The target is a DUF5071 domain-containing protein from Bacillaceae.

Target sequence: MPLLPSLLEWIQDMNWPISEEVAELLLTFPKEIVPLIKDVLATNDDVWKYWCLEILVKRLPKELRKEFKVDLIRLVERSTADEKLEELDEIAYEILQMT

Starting minibinder sequence: SLKERLYTPFKELLEEFVKSIENNEEEVTRKIFKVMKRMVEFLIEQTKNSPNFDPKEYKKLMKKLDFIYEIEPYIDDPEVLKKLIDKIEEIFGQ

The predicted pose of the binder on its target:
């Protein structure tokens, strides 16, 4: 489904007011966006990573949030200096504490 | 460009909008419609503020927005929307 990667790129470029509507549309396909979010987490765009965690991963069903456990532990324990500047360790910790 | 980055997703949104109508996926239809509406509104603002204002592009966008307002009351009525698919594709495919 080529729409989903395109919508995820809008979150990367987002300074415009449709981010909530885009997030709600992406979350209609929660299984399909898991691998796409993992691809974002493998980039060096730390702002993009933060928004994917804040508006998508936090809102995923628990079973799908669990698929990020290794990624989140890495961010808590071994964030780079740039990732810490964008508070990726803090948001990863927050998500790990969610039930 | 910004315009190119927005028009590629708009074509993909239209394809998924029509599919969701055909498949009676009312929640998906509503959510795609909201994104399409906000996109058209954003493109209108970008066109109005462009140093090279294009009246033809502005007119096409206003036609899309007028049609959005015409179909919005029926967004939860898949039988009405199915009758409008050809018009939806005509208006939003420009």

Every structure here, and every gain, loss or tie in binding, is a computational estimate rather than a measurement.

Problem: The binder's Lys3, in helix 1, and Lys63, in helix 3, have no lasting contact with the target. How does p.Lys3Arg + p.Lys63Glu alter recognition?

Solution: Predicted recognition improves, and this candidate becomes the reference, the design that new mutations build on and are compared with. Neither new side chain holds on to the target, so the contacts don't explain the gain.

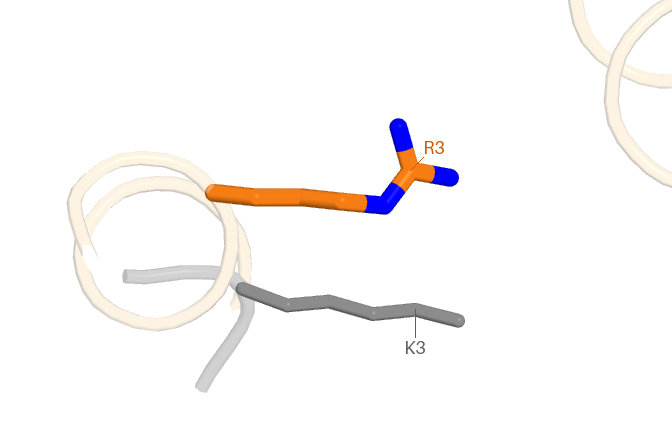
The binder's p.Lys3Arg, with the old side chain gray and the new one orange; target residues, blue in other close-ups, are too distant to draw. The close-ups each come from a single predicted structure, whose polar contacts are dashed; the description keeps to bonds found in a majority of the models.

Problem: The binder's Ile32, in helix 2, rests against target Leu25. Would p.Ile32Leu be a step backward?

Solution: Yes, predicted binding worsens sharply, and no reliable bound arrangement emerges. Leucine is the same size as isoleucine but branches farther from the backbone, so shape may matter here as well as hydrophobicity.

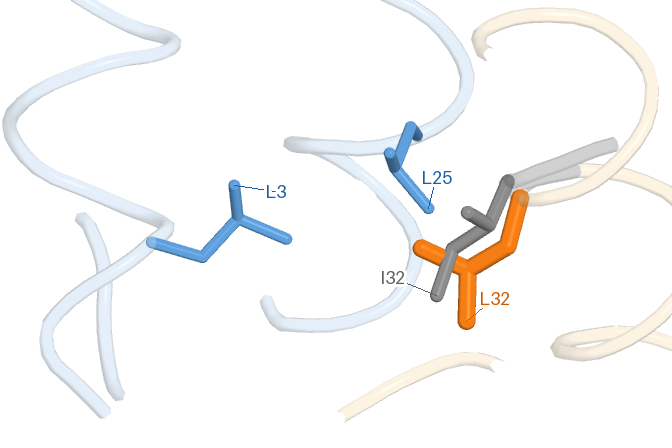
The binder's p.Ile32Leu beside target Leu3 and Leu25.

Problem: The binder's Lys34, in helix 2, only grazes target Glu21 and Glu24. Is p.Lys34Arg favourable or unfavourable for binding?

Solution: Neither; it looks neutral in the prediction, so Lys34 stays. Arginine forms a salt bridge with target Glu24, but the pairing may only repay the cost of pulling both charges away from water.

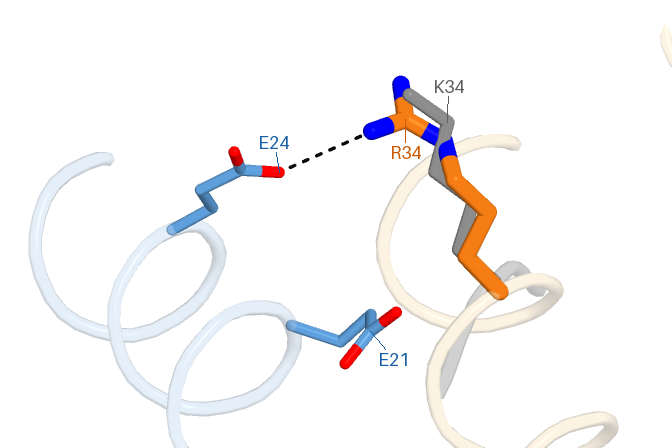
The binder's p.Lys34Arg with target Glu21 and Glu24.

Problem: The binder's Arg5, in helix 1, forms a salt bridge with target Asp13, while its Lys31, in helix 2, lies against target Glu24 and Leu25. What outcome is expected for p.Arg5Tyr + p.Lys31Leu?

Solution: Binding is expected to be greatly impaired relative to the reference, with no convincing docking. Removing two positive charges next to acidic target residues is a plausible cause, though either mutation could be responsible.

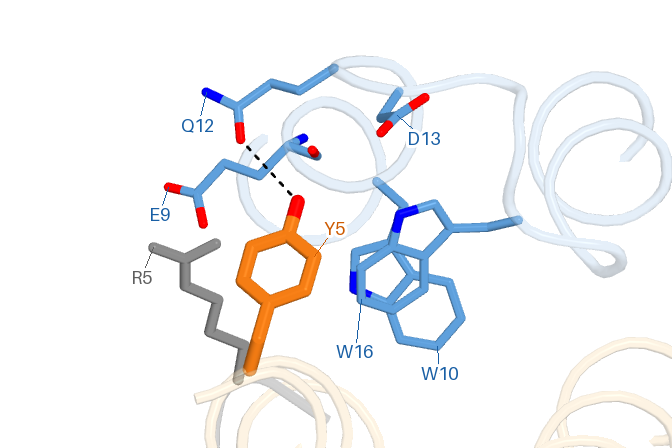
The binder's p.Arg5Tyr near target Trp10, Asp13 and Trp16.

Problem: The binder's Glu16, in helix 1, touches target Met1 and Leu3. Does p.Glu16Asp enhance binding?

Solution: No, it greatly reduces predicted binding and leaves the binder's placement uncertain. Aspartate keeps the charge but is one carbon shorter, which suggests that reach, or glutamate's greater liking for helices, matters here.

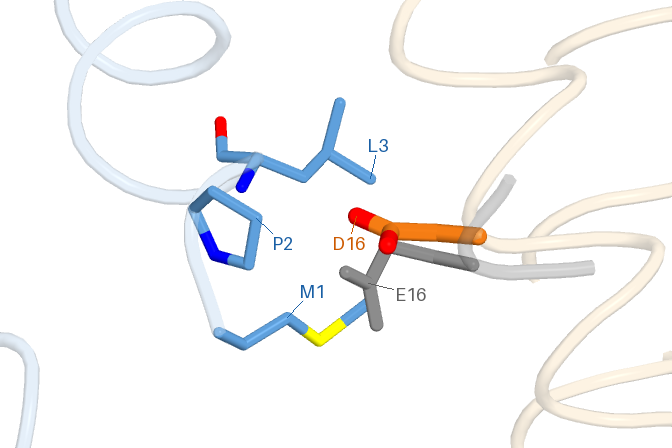
The binder's p.Glu16Asp beside target Met1, Pro2 and Leu3.

Problem: In helix 2, the binder's Glu27 brushes target Thr28, and its Lys31 lies along target Glu24 and Leu25. How does p.Glu27Ala + p.Lys31Ile change recognition?

Solution: Modelled recognition becomes much worse, and no dependable complex forms. Both candidates that make position 31 hydrophobic fare badly, hinting that a flexible chain with a charged tip suits it, but neither tests that mutation alone.

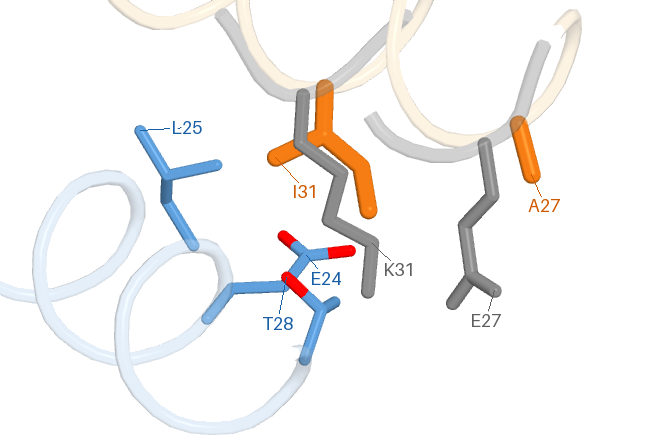
The binder's p.Glu27Ala + p.Lys31Ile with target Glu24, Leu25 and Thr28.

Problem: The binder's Glu12, in helix 1, hydrogen-bonds to target Ser6, and its Ile32 meets target Leu25. Would p.Glu12Trp + p.Ile32Trp set the binder back?

Solution: Yes, predicted binding falls steeply, with no clear docking position. Two bulky indole rings may crowd the interface, particularly as position 32 is sensitive even to leucine.

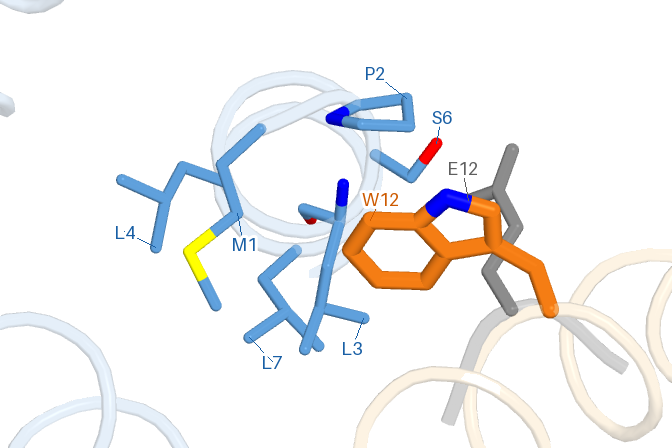
The binder's p.Glu12Trp, laid onto the reference's pose, near target Leu3, Ser6 and Leu7.

Problem: In helix 2, the binder's Val35 sits among target Glu21, Val22 and Leu25, and its Phe42 leans on target Trp16. Is p.Val35Ile + p.Phe42Tyr favourable or unfavourable?

Solution: Favourable, by prediction, and this candidate is the new reference. Ile35 keeps valine's partners and adds target Ile18, while Tyr42 lies against target Pro17.

Elsewhere, binder Leu2 gains target Trp10, binder Lys31 hydrogen-bonds to the backbone of target Glu24, and binder Met39 trades target Trp10 for Ile18. Binder Glu12 loses its bond to target Ser6. Isoleucine's extra carbon may fill a hydrophobic gap, but neither mutation can be credited separately.

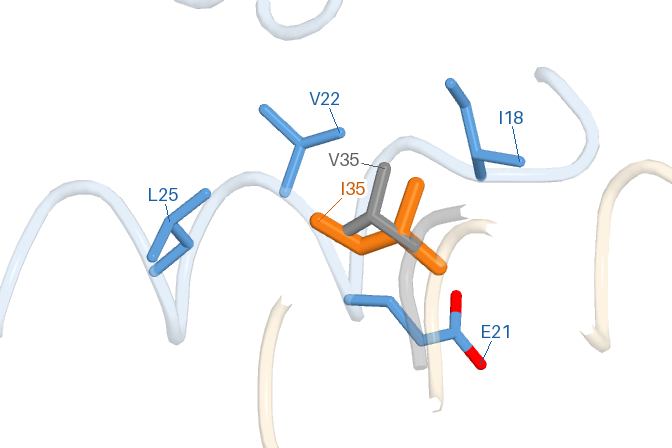
The binder's p.Val35Ile among target Ile18, Glu21, Val22 and Leu25.

Problem: The binder's Met39, in helix 2, now touches target Ile18. Does p.Met39Ile enhance binding?

Solution: Yes, it greatly enhances predicted binding and is carried into the reference. Ile39 still touches target Ile18, and binder Leu13 gains target Leu7. A shorter, less flexible hydrophobic side chain may let both helices settle more snugly.

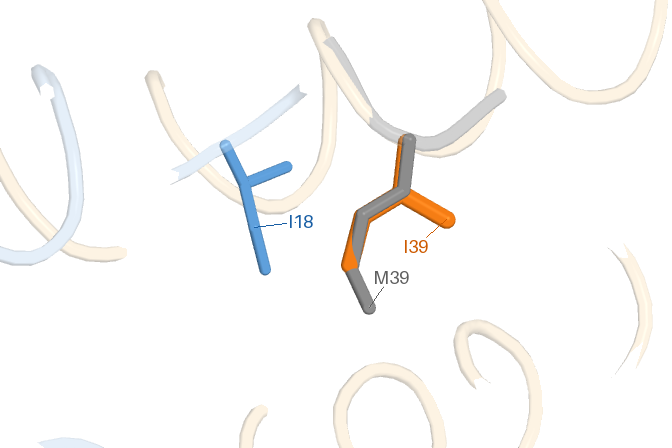
The binder's p.Met39Ile next to target Ile18.

Problem: The binder's Leu13, in helix 1, contacts target Leu3 and Leu7, and its Val28, in helix 2, contacts target Phe29. How should p.Leu13Tyr + p.Val28Trp compare with the reference?

Solution: Binding is expected to be severely impaired, and the binder cannot be placed with confidence. These hydrophobic spots may lack room for one or both aromatic rings.

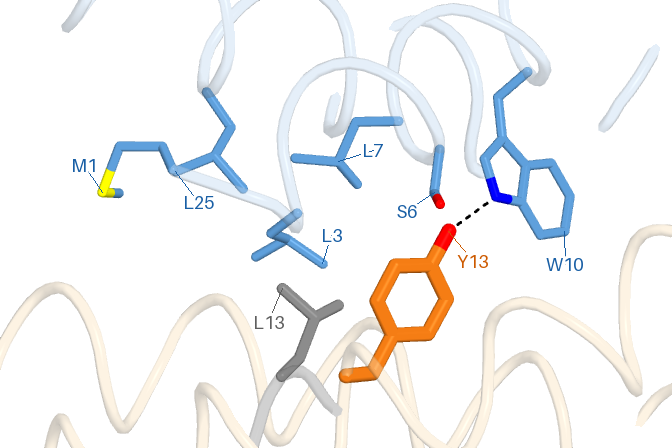
The binder's p.Leu13Tyr near target Leu3, Leu7 and Trp10.

Problem: In helix 1, the binder's Leu2 nestles against target Trp10, Trp16 and Pro17, and its Glu12 now touches target Leu3. How does p.Leu2Arg + p.Glu12Trp affect recognition?

Solution: Predicted recognition is far worse, with no trustworthy bound structure. Arginine brings a charge into a nonpolar cluster, which is probably costly, although the bulk at position 12 could also be to blame.

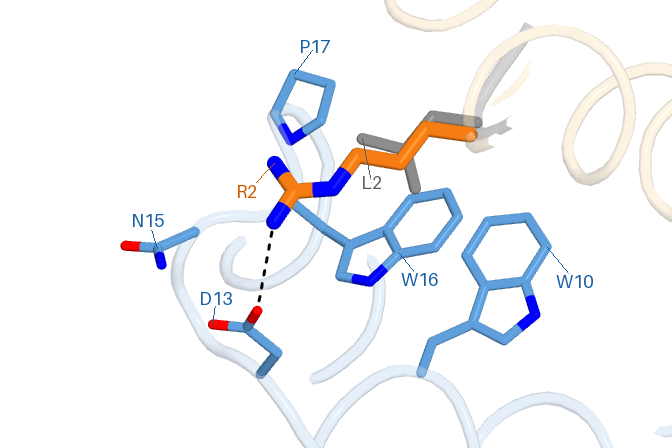
The binder's p.Leu2Arg beside target Trp10, Trp16 and Pro17.

Problem: The binder's Arg5 now lies against target Trp10 and Trp16, and its Glu12 against target Leu3. Would p.Arg5Ser + p.Glu12Lys be a step backward?

Solution: Yes, a large one in predicted binding, and the docking becomes uncertain. Serine is probably too short to cover the tryptophans, and the charge reversal at position 12 may add its own penalty.

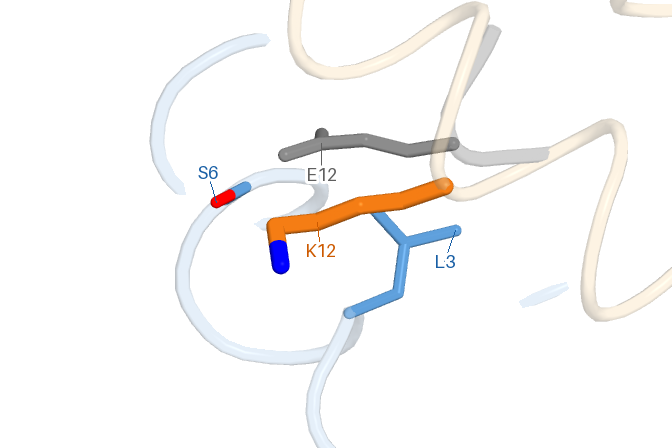
The binder's p.Glu12Lys with target Leu3 and Ser6.

Problem: With the binder's Arg5 resting on target Trp10 and Trp16, is p.Arg5Tyr alone favourable or unfavourable?

Solution: Strongly unfavourable, as computed. Tyr5 only skims target Glu9 and Trp10. Binder Leu2 loses target Pro17, and binder Leu6 loses target Trp10 and Ile18.

Helix 2 gains a hydrogen bond to target Thr28 and salt bridges to target Glu21 and Glu24. These polar links apparently cannot make up for looser hydrophobic packing along helix 1.

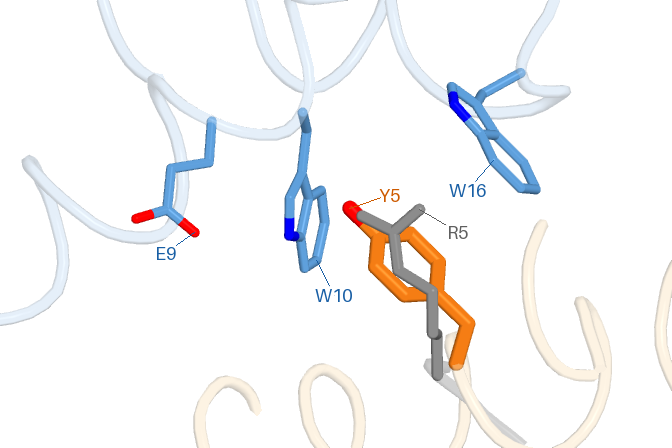
The binder's p.Arg5Tyr beside target Glu9, Trp10 and Trp16.

Problem: The binder's Arg5 spans target Trp10 and Trp16, and its Ile32 meets target Leu25. What is the expected outcome of p.Arg5Lys + p.Ile32Val?

Solution: Predicted binding falls far below the reference's. Lys5 keeps only target Trp10, while Val32 still meets target Leu25. Binder Glu12 regains its hydrogen bond to target Ser6, but binder Leu13 loses target Leu3 and Leu7. Preserving charge and hydrophobicity seems insufficient: arginine's flat tip, isoleucine's extra carbon or both may matter.

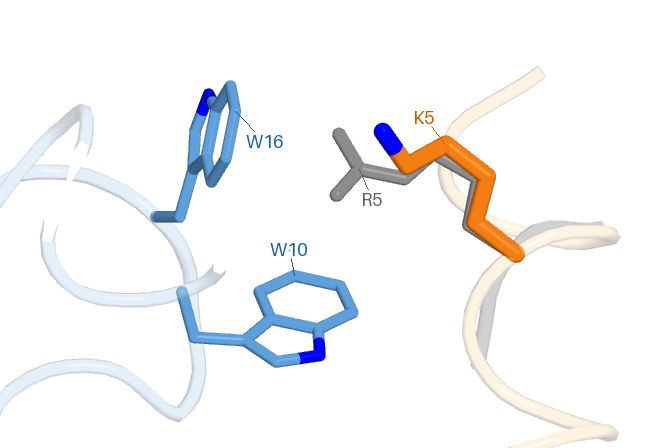
The binder's p.Arg5Lys with target Trp10 and Trp16.

Problem: The binder's Leu6, in helix 1, touches target Trp10 and Ile18, and its Ile35 touches target Ile18, Glu21, Val22 and Leu25. Does p.Leu6Ala + p.Ile35Met enhance binding?

Solution: No, modelled binding drops heavily, and no reliable arrangement appears. Alanine may leave a hollow, while flexible methionine may fit less well than a branched side chain.

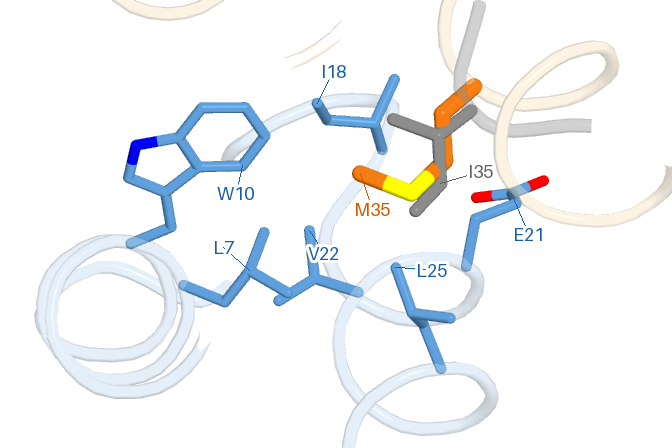
The binder's p.Ile35Met among target Ile18, Glu21, Val22 and Leu25.

Problem: The binder's Leu13 sits against target Leu3 and Leu7, and its Ile32 against target Leu25. What does p.Leu13Ile + p.Ile32Val do to recognition?

Solution: Predicted recognition deteriorates badly, leaving the complex ill defined. Both side chains remain hydrophobic, so the likely cause is altered shape against the target's leucines, at either position or both.

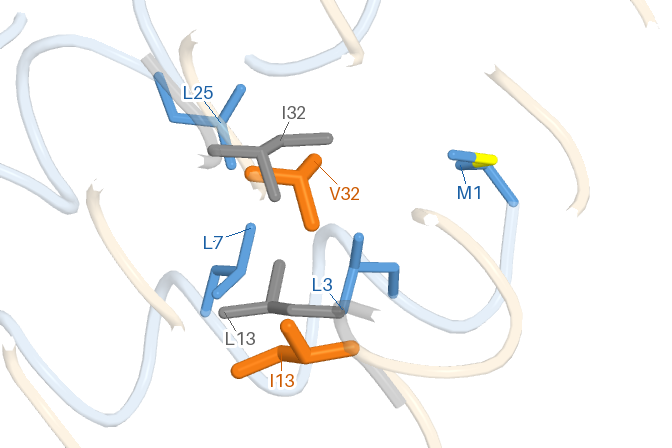
The binder's p.Leu13Ile + p.Ile32Val near target Leu3, Leu7 and Leu25.

Problem: The binder's Glu12 contacts target Leu3, and its Ile39 contacts target Ile18. Would p.Glu12Arg + p.Ile39Phe cost the binder ground?

Solution: Yes, predicted binding is far weaker, without a convincing fit. Phenylalanine may be too bulky where compact isoleucine outdoes methionine, though the charge reversal at position 12 clouds that reading.

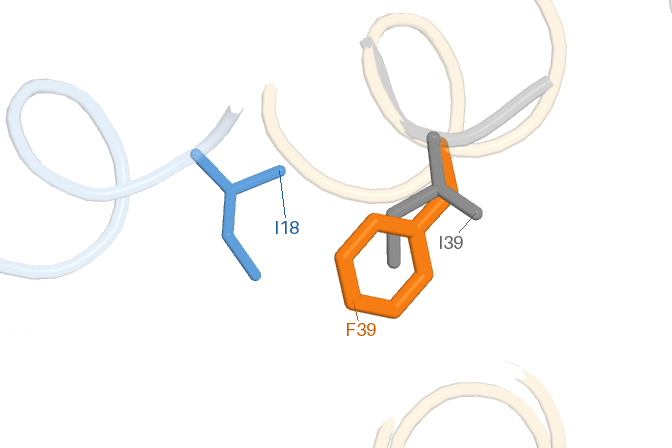
The binder's p.Ile39Phe, laid onto the reference's pose, beside target Ile18.

Problem: The binder's Arg5 covers target Trp10 and Trp16, and its Glu12 meets target Leu3. Is p.Arg5Ile + p.Glu12Gly favourable or unfavourable?

Solution: The prediction is highly unfavourable. Ile5 keeps only target Trp16, and Gly12 hardly reaches target Leu3. Binder Leu2 loses target Pro17, and binder Leu13 loses target Leu7.

On helix 2, Lys31 swaps packing against target Thr28 for a hydrogen bond, Arg38 forms a salt bridge with target Glu21, and Ile39 reaches target Trp10. Again, gains there seem unable to offset a loosened helix 1, which glycine may also destabilise.

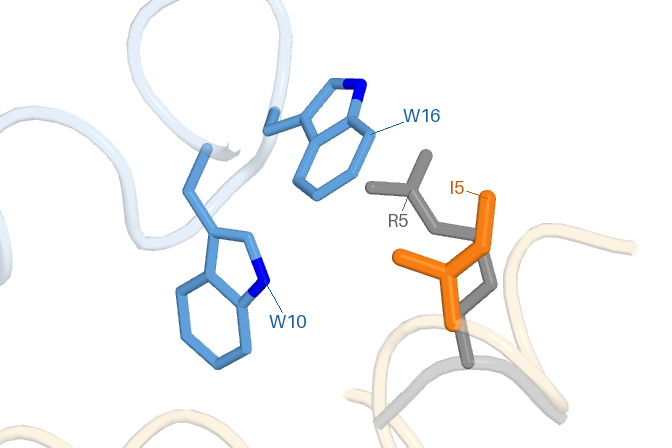
The binder's p.Arg5Ile with target Trp10 and Trp16.

Problem: The binder's Glu12 rests on target Leu3, and its Ile35 sits among target Ile18, Glu21, Val22 and Leu25. How should p.Glu12Tyr + p.Ile35Lys fare against the reference?

Solution: Binding is expected to be much poorer, and the binder finds no dependable position. Burying lysine's charge in a mostly hydrophobic patch is probably costly even with target Glu21 nearby, and the tyrosine may contribute too.

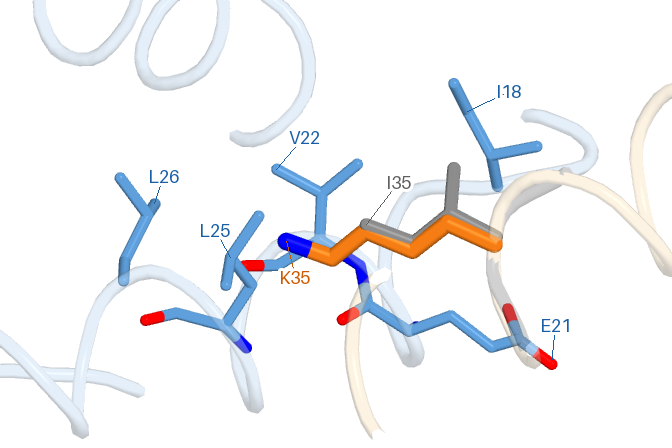
The binder's p.Ile35Lys, laid onto the reference's pose, among target Ile18, Glu21, Val22 and Leu25.

The best design overall carries p.Lys3Arg + p.Val35Ile + p.Met39Ile + p.Phe42Tyr + p.Lys63Glu. It is predicted to bind far better than the starting design, with a confidently modelled interface.

Final sequence: SLRERLYTPFKELLEEFVKSIENNEEEVTRKIFKIMKRIVEYLIEQTKNSPNFDPKEYKKLMEKLDFIYEIEPYIDDPEVLKKLIDKIEEIFGQ

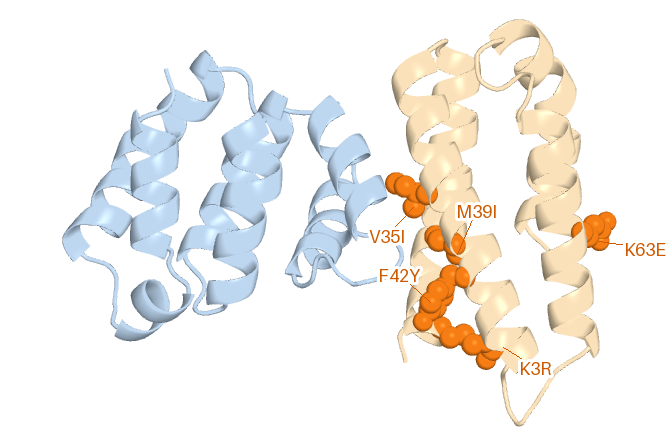
The final complex, with the target pale blue, the binder pale orange and the side chains that differ from the start as orange spheres.

For this target, the predictions favour two binder helices that closely fit a largely hydrophobic surface. On helix 1, that means Leu2, Arg5 and Leu6 around target Trp10, Trp16, Pro17 and Ile18, with arginine the only side chain tried at position 5 that is seen to span both tryptophans. Farther along, binder Leu13 covers target Leu3 and Leu7, and a full-length glutamate at position 16 reaches the target's first residues. Binder Glu12 is worth keeping, though it is never mutated alone.

On helix 2, the predictions favour isoleucine at positions 32, 35 and 39, facing target Ile18, Val22 and Leu25, with single mutations supporting 32 and 39. Around these, binder Val28 meets target Phe29, binder Lys31 lies along target Glu24, Leu25 and Thr28, and binder Arg38 and Tyr42 meet target Pro17, the arginine hydrogen-bonding to its backbone.

The predictions disfavour candidates that put large rings or charges at the aliphatic positions or shorten the contacting side chains, and even conservative swaps can be costly. Extra salt bridges bring no evident gain in predicted binding, so close hydrophobic packing on both helices comes first.